# Fitting a minibinder to endoribonuclease L-PSP

Our target is endoribonuclease L-PSP from the fungal family Dacrymycetaceae, possibly just one domain of it. The site is a largely helical surface, bordered by loops, where a few hydrophobic side chains lie among many charged ones.

Here is the target: MSVKRITVAEAPTPVAPYSHAVAFNGTLYVSGQIPTVGKTGNIVEGGIREQVRESLTNLKVVLDGAGSGIDMVMKCNVYLKDMNDFNDMNDVYGEFFAEHKPARTAVQVARLPRDVMVEIECVAALKA

And here is our starting binder, 65 residues long: MTEREEFEEQYEKLSRELERALRDLNKALKDGKASKKDIEKAIFLVRLHGRSLSDAIARYERTLQ

In silico complex, binder last:
């Protein structure tokens, strides 16, 4: 099987050299989503809860447009600016993943793009 | 699978998600003990799943042109 580079029209437009997702051999690799609103790329107003919700919304948009879905996610990586936000992040994360719990890593990082508070990437299954 | 078959399958899945979100919102609105946070979460989920369904319809509509 060949590598397929996927652009999802409904997702925020990439402003750098990356695809929304890349598929190979039934597996989808989804680029990290920061909490940009709509196609124009403004960062959502608010704190960690608003930012996690927007990042996960963007993630869902990419997953759905690529032929996957929240229920098909195998692994999430959550990157936090501040690990003290873990519980608030986790509460919002549950709104998306309580029923279909992927494997997860959550870590604090030194800095995120646009100085956002959260970035989330995932690996998901594709339909056969 | 054809583009139509892929759409039909996705439409069914996303429609069920939206239906569940609508039922949950209706339940929260009728529950005299539901908090503001509970209602806001239910509204968010309706908007999220409504957008997902709308996006899927738009994707399929583009294949008809």

The binder's first helix makes salt bridges with the target's Lys60, Asp71, Glu99 and Lys127. Its second helix lies against target Phe96 and reaches along to Glu10.

Every structure and binding change you will meet is a model's prediction, not a measurement. Each mutant is built from the best design so far, which I call the working design, and is compared with it. Edits are always in the binder.

## 1. Ile39Leu

In this binder, Ile39Leu makes essentially no difference to predicted binding. Position 39 is on the second helix, and neither isomer keeps a contact with the target. We stay with the starting sequence.

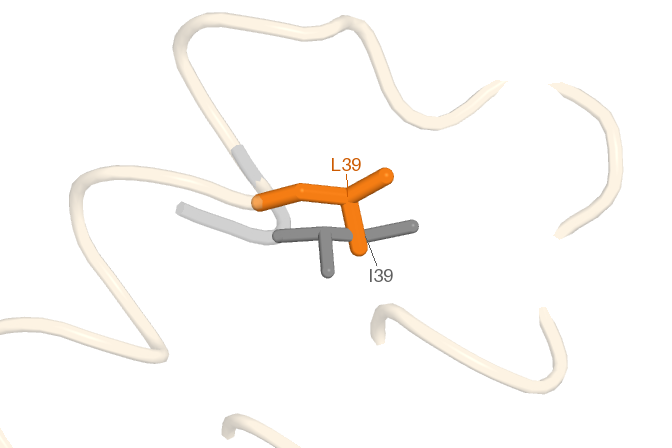
Ile39Leu, with the old side chain gray and the new one orange; target residues, blue in these close-ups, are here too distant to draw. Only one of the repeated predictions is pictured each time, with dashes for its possible hydrogen bonds; the discussion ignores those that don't recur across predictions.

## 2. Phe44Trp

Relative to the working design, Phe44Trp makes the predicted interaction stronger. Phenylalanine, on the second helix, rests against the target's Arg53 and Phe96. Tryptophan keeps both, reaches Leu56 and Val92 as well, and forms a hydrogen bond with Thr57.

The likely explanation is that the larger ring covers more hydrophobic surface while offering an NH group that phenylalanine lacks. Contacts also adjust elsewhere, including a new hydrogen bond from binder Lys13 to the backbone of target Ser68. We carry Trp44 forward.

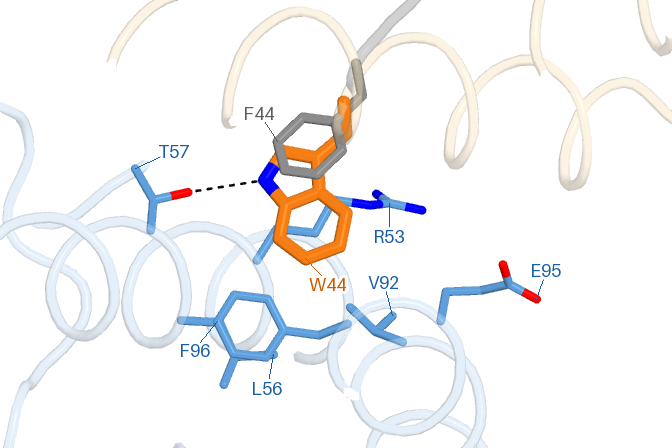
Phe44Trp among target residues Arg53, Leu56, Thr57, Val92, Glu95 and Phe96.

## 3. Arg20His

Arg20His produces far looser predicted binding than the working design. Arginine, on the first helix, lies against target Glu99 and forms a salt bridge with it. With histidine, the binder cannot be placed reliably, so we have no new contacts to inspect. Histidine is shorter and mostly neutral, and presumably cannot sustain that pairing. Arg20 stays.

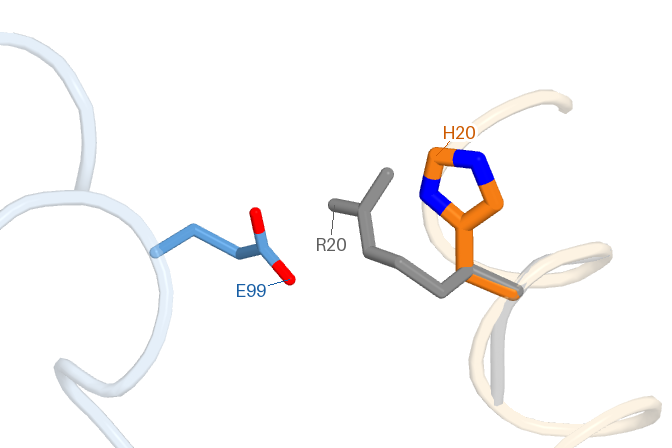
Arg20His near target Glu99, with the mutant laid onto the earlier pose.

## 4. Leu48Asp

Leu48Asp sharply reduces modelled binding. Leucine sits in the middle of the second helix, nestled against the target's Thr57, Lys60 and Phe96, and the aspartate mutant has no dependable docking position. A carboxylate here would probably have to shed water while supplying little of leucine's nonpolar surface. We keep leucine.

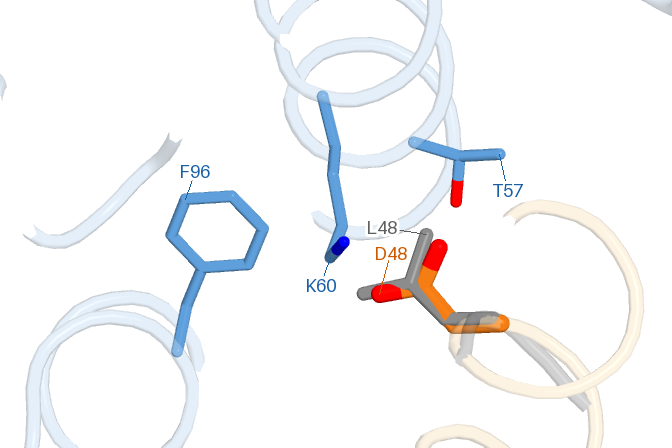
Leu48Asp, superimposed on the earlier pose, with target Thr57, Lys60 and Phe96.

## 5. Glu9Tyr+Lys37Glu

Together, Glu9Tyr+Lys37Glu strengthen the computed interaction. On the first helix, Glu9 has by now lost its initial salt bridge to target Lys127, whereas tyrosine leans against that lysine. On the second, Lys37 puts a positive charge near target Arg49, and glutamate touches that arginine without the like-charge pairing. Meanwhile, binder Asp24 comes close to another acid, target Glu95.

Added aromatic packing or reduced repulsion at Arg49 could each help, and this mutant cannot separate them. Both edits join the working design.

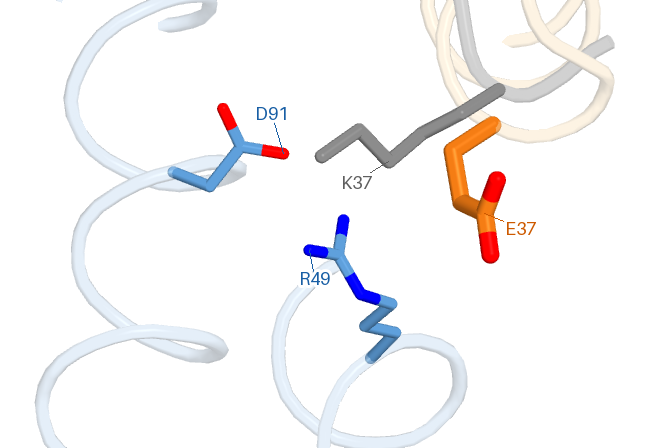
The Lys37Glu edit with target Arg49 and Asp91.

## 6. Lys13Glu

Compared with the working design, Lys13Glu gives much looser predicted binding. This first-helix lysine forms a salt bridge with target Asp71 and a hydrogen bond to the backbone of Ser68. Glutamate makes neither and sets a negative charge beside Asp71, so attraction probably turns into repulsion.

Binder Met1 also leaves target Lys127. Binder Gln10 gains a hydrogen bond to the backbone of target Asp64, apparently too little to compensate. We retain Lys13.

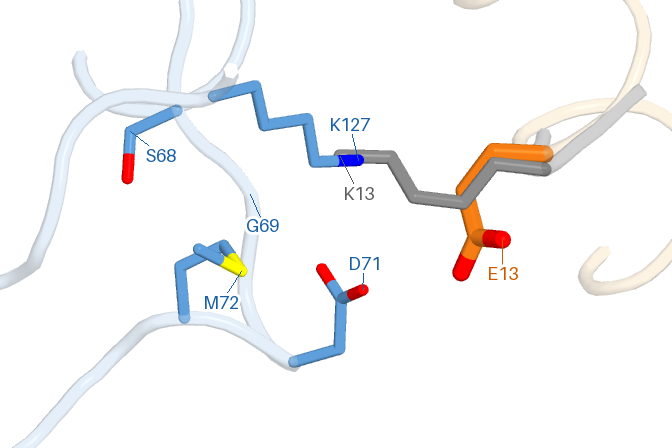
Lys13Glu with target Ser68, Gly69, Asp71, Met72 and Lys127.

## 7. Lys41Gly

In this binder, Lys41Gly boosts predicted binding. Lysine, on the second helix, contacts the target's Asp91 and Glu95, with a salt bridge to Asp91. Glycine only grazes Arg53 and Glu95.

We lose a salt bridge and introduce a residue that usually destabilizes helices, so the local contacts do not explain the gain. Binder Asp24 is no longer close to target Glu95, which may relieve some repulsion. Gly41 goes forward.

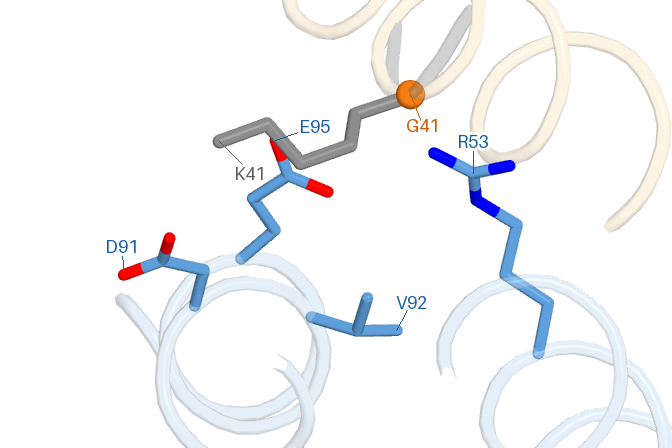
Lys41Gly with target Arg53, Asp91, Val92 and Glu95.

## 8. Glu6Lys

Relative to the working design, Glu6Lys makes the modelled interaction far weaker. Glutamate, early in the first helix, merely brushes target Gly67, and lysine finds no lasting partner. However, the binder shifts on the target, and its Arg51 loses a hydrogen bond to the backbone of target Glu10. That shift may account for the loss, though the contacts do not tell us why it happens. Glu6 stays.

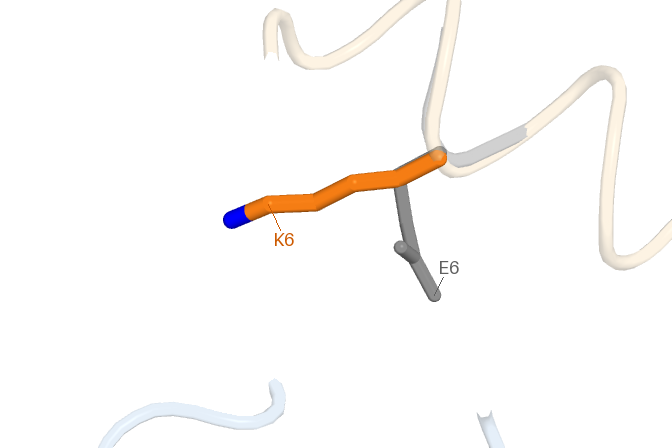
Glu6Lys, with the old binder laid onto the new pose and no target residue near enough to draw.

## 9. Arg20Lys

Arg20Lys produces roughly equivalent predicted binding. Lysine gives up arginine's contact with target Ala98 but preserves the packing and salt bridge with Glu99. Set this beside the histidine result, and the position seems to need a long, positively charged side chain, with either one serving. With no clear gain, we keep arginine.

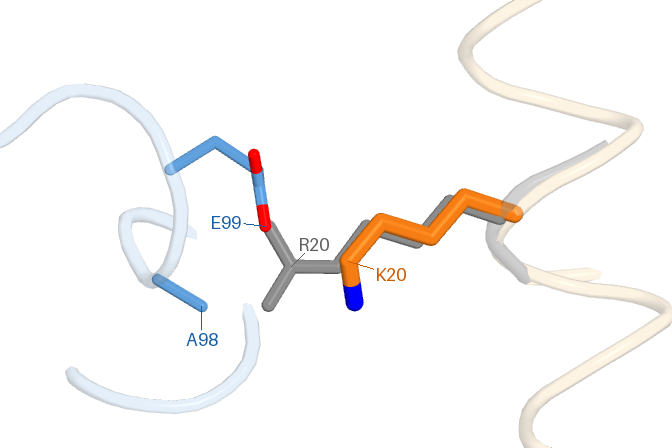
Arg20Lys beside target Ala98 and Glu99.

## 10. Glu3Asp

Glu3Asp leaves computed binding about where it is. The edit shortens an acidic side chain at the start of the first helix, where neither version engages the target consistently. The working design is unchanged.

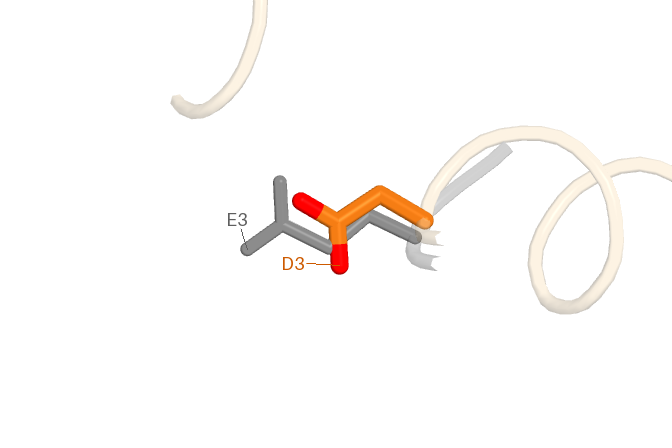
Glu3Asp, with no target residue close enough to show.

## 11. Glu37Lys

Glu37Lys makes the predicted interaction neither clearly stronger nor weaker. Both residues touch target Arg49, although lysine brings back the like-charge pairing.

Notice that this undoes half of our earlier double edit at no evident cost. That points to Tyr9 as the more likely source of that gain, with the caveat that the binder has since acquired Gly41. Glu37 remains.

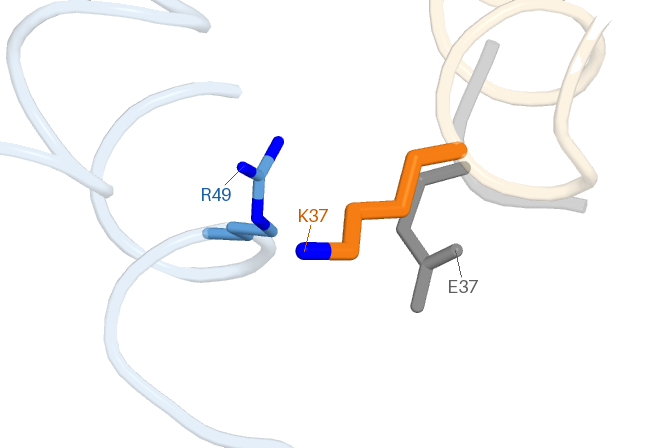
Glu37Lys next to target Arg49.

## 12. Ile39Leu

Ile39Leu, now made in the updated working design, again gives equivalent modelled binding. Neither side chain has a stable partner on the target, so the intervening edits do not seem to have given this position a role. We leave isoleucine in place.

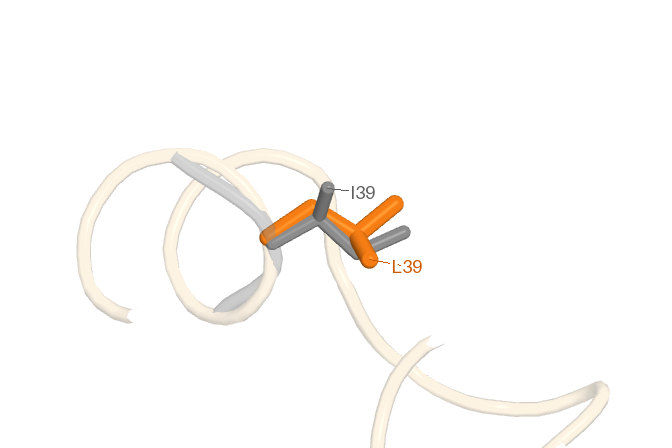
Ile39Leu, with no target residue within drawing distance.

## 13. Met1Gln+Trp44Ser

In this binder, Met1Gln+Trp44Ser greatly reduces predicted binding. Met1, at the amino terminus, touches target Lys127. Trp44 contacts the target's Arg53, Leu56, Val92 and Phe96 and hydrogen-bonds to Thr57. With both replaced, the binder's placement becomes uncertain.

Serine is far too small to cover the same patch, which makes it the natural suspect, but neither edit is tested alone. We adopt neither.

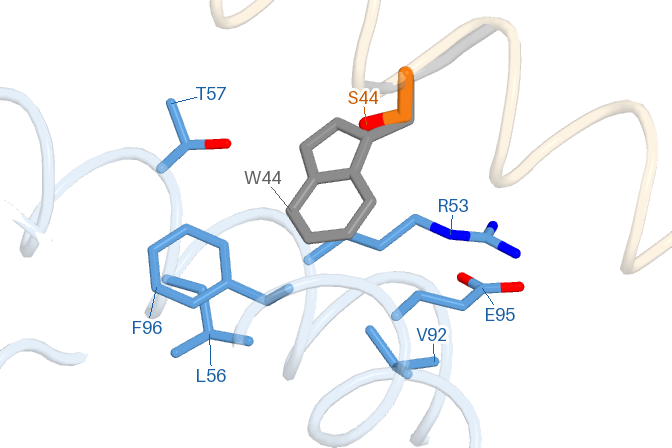
The Trp44Ser edit, overlaid on the earlier pose, with target Arg53, Leu56, Thr57, Val92, Glu95 and Phe96.

## 14. Lys13Glu

Against the present working design, Lys13Glu again makes the computed interaction much weaker. Lysine still engages target Asp71 and the Ser68 backbone, and this time the glutamate mutant yields no trustworthy complex. Seeing a large loss both with and without Gly41 supports the idea that an acid is poorly suited to face Asp71. Lys13 stays.

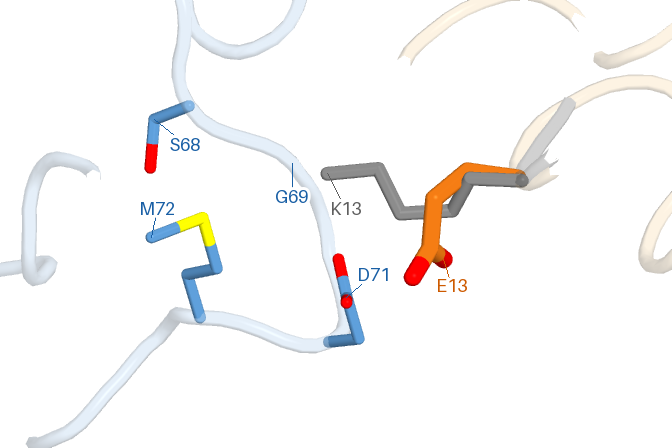
Lys13Glu, laid onto the earlier pose, with target Ser68, Gly69, Asp71 and Met72.

## 15. Leu48Gln

Leu48Gln produces far looser predicted binding. Where leucine fits against the target's Thr57, Lys60 and Phe96, glutamine leaves the binding arrangement unresolved. Glutamine is neutral, so charge alone cannot explain both this result and the aspartate one. The simpler inference is that this spot prefers a hydrophobic side chain, and we hold on to leucine.

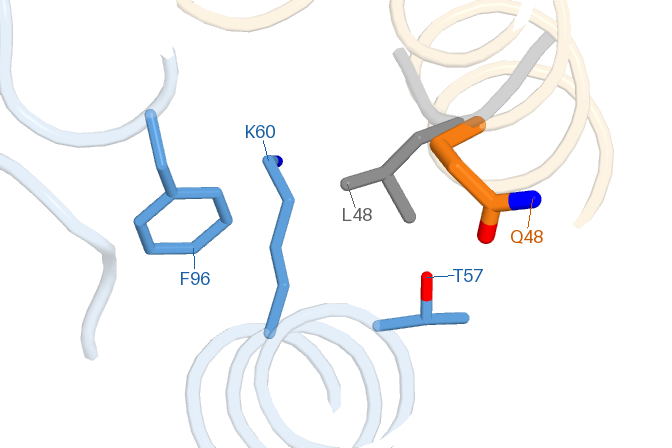
Leu48Gln, superimposed on the earlier pose, with target Thr57, Lys60 and Phe96.

## 16. Lys13Gly+Arg51His

Lys13Gly+Arg51His cuts modelled binding severely. In the working design, Lys13 ties the first helix to target Asp71 and Ser68, while Arg51 ties the second to the backbone of target Glu10. The mutant cannot be positioned with any certainty.

Glycine has no side chain to offer, and histidine may be too short to reach. We cannot divide the loss between them, and both edits are dropped.

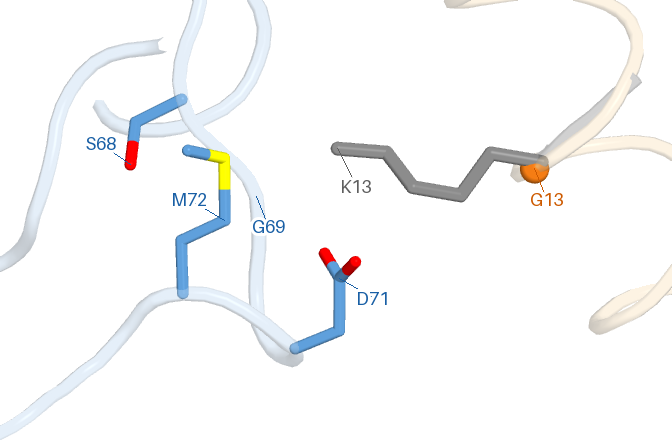
The Lys13Gly edit, overlaid on the earlier pose, with target Ser68, Gly69, Asp71 and Met72.

## 17. Glu37Arg

Relative to the working design, Glu37Arg leaves the predicted interaction about as strong. Arginine rests against target Arg49, as glutamate does, despite their matching positive charges. Glutamate, lysine and arginine thus perform alike here, perhaps because water screens the charges. We continue with Glu37.

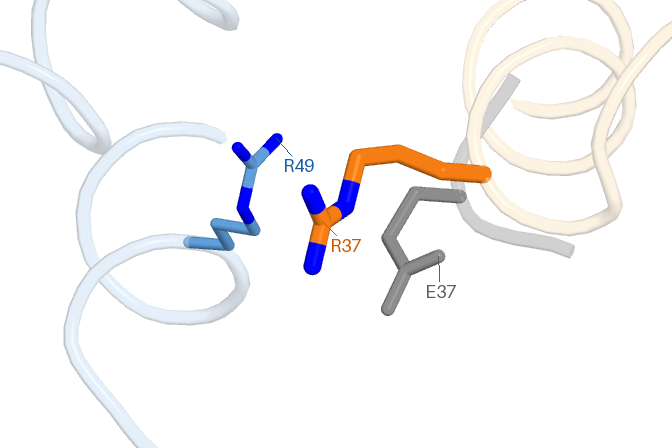
Glu37Arg beside target Arg49.

## 18. Arg59Gln

Arg59Gln produces looser predicted binding than the working design. Arginine, toward the end of the second helix, forms a salt bridge with target Glu10, while glutamine makes no persistent contact. Two binder neighbours lose their hold on Glu10 as well: Asp55 its packing, and Arg62 its salt bridge. Arg59 therefore appears to steady a small network, and we keep it.

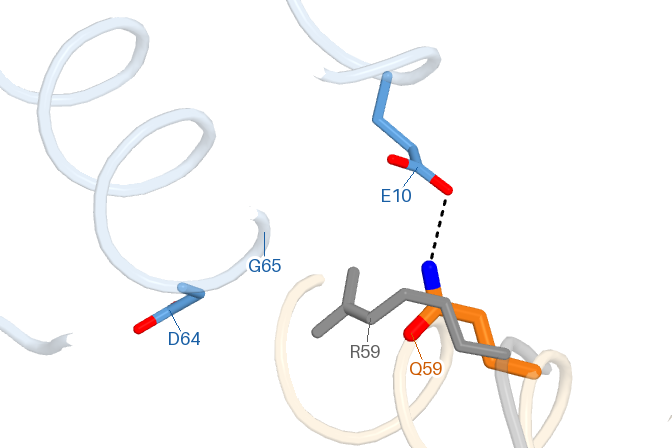
Arg59Gln with target Glu10, Asp64 and Gly65.

## The resulting design

The best design overall carries Glu9Tyr+Lys37Glu+Lys41Gly+Phe44Trp. It is predicted to bind far better than the starting binder, and its interface is modelled with confidence.

Here is its sequence: MTEREEFEYQYEKLSRELERALRDLNKALKDGKASKEDIEGAIWLVRLHGRSLSDAIARYERTLQ

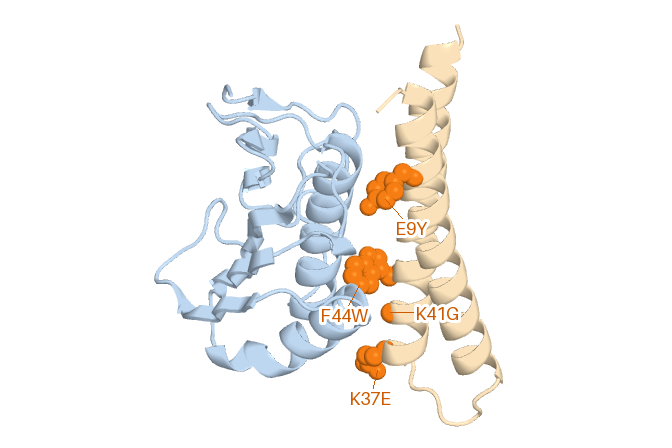
The whole final complex, with the target pale blue, the binder pale orange and the side chains that differ from the start as orange spheres.

## What this target wants from a binder

At the centre, the predictions favor hydrophobic side chains around target Phe96. Tryptophan at binder position 44 offers broad packing plus a hydrogen bond to target Thr57, and leucine at 48 is strongly preferred to aspartate or glutamine.

Around that centre, they favor long, positive side chains facing the target's acids: lysine at binder position 13 for Asp71, arginine or lysine at 20 for Glu99, and arginine at 59 for Glu10. They also favor glycine at 41, for unclear reasons, and probably tyrosine at 9, against target Lys127. Binder positions 3, 37 and 39 tolerate the substitutions tried.

The predictions argue against an acid at 13, histidine at 20, a polar residue at 48 and glutamine at 59. Shrinking Trp44 looks risky too, although it is only tested alongside another edit. And positive charge is not welcome everywhere: lysine at position 6, with no partner on the target, comes with a shifted pose and much weaker predicted binding.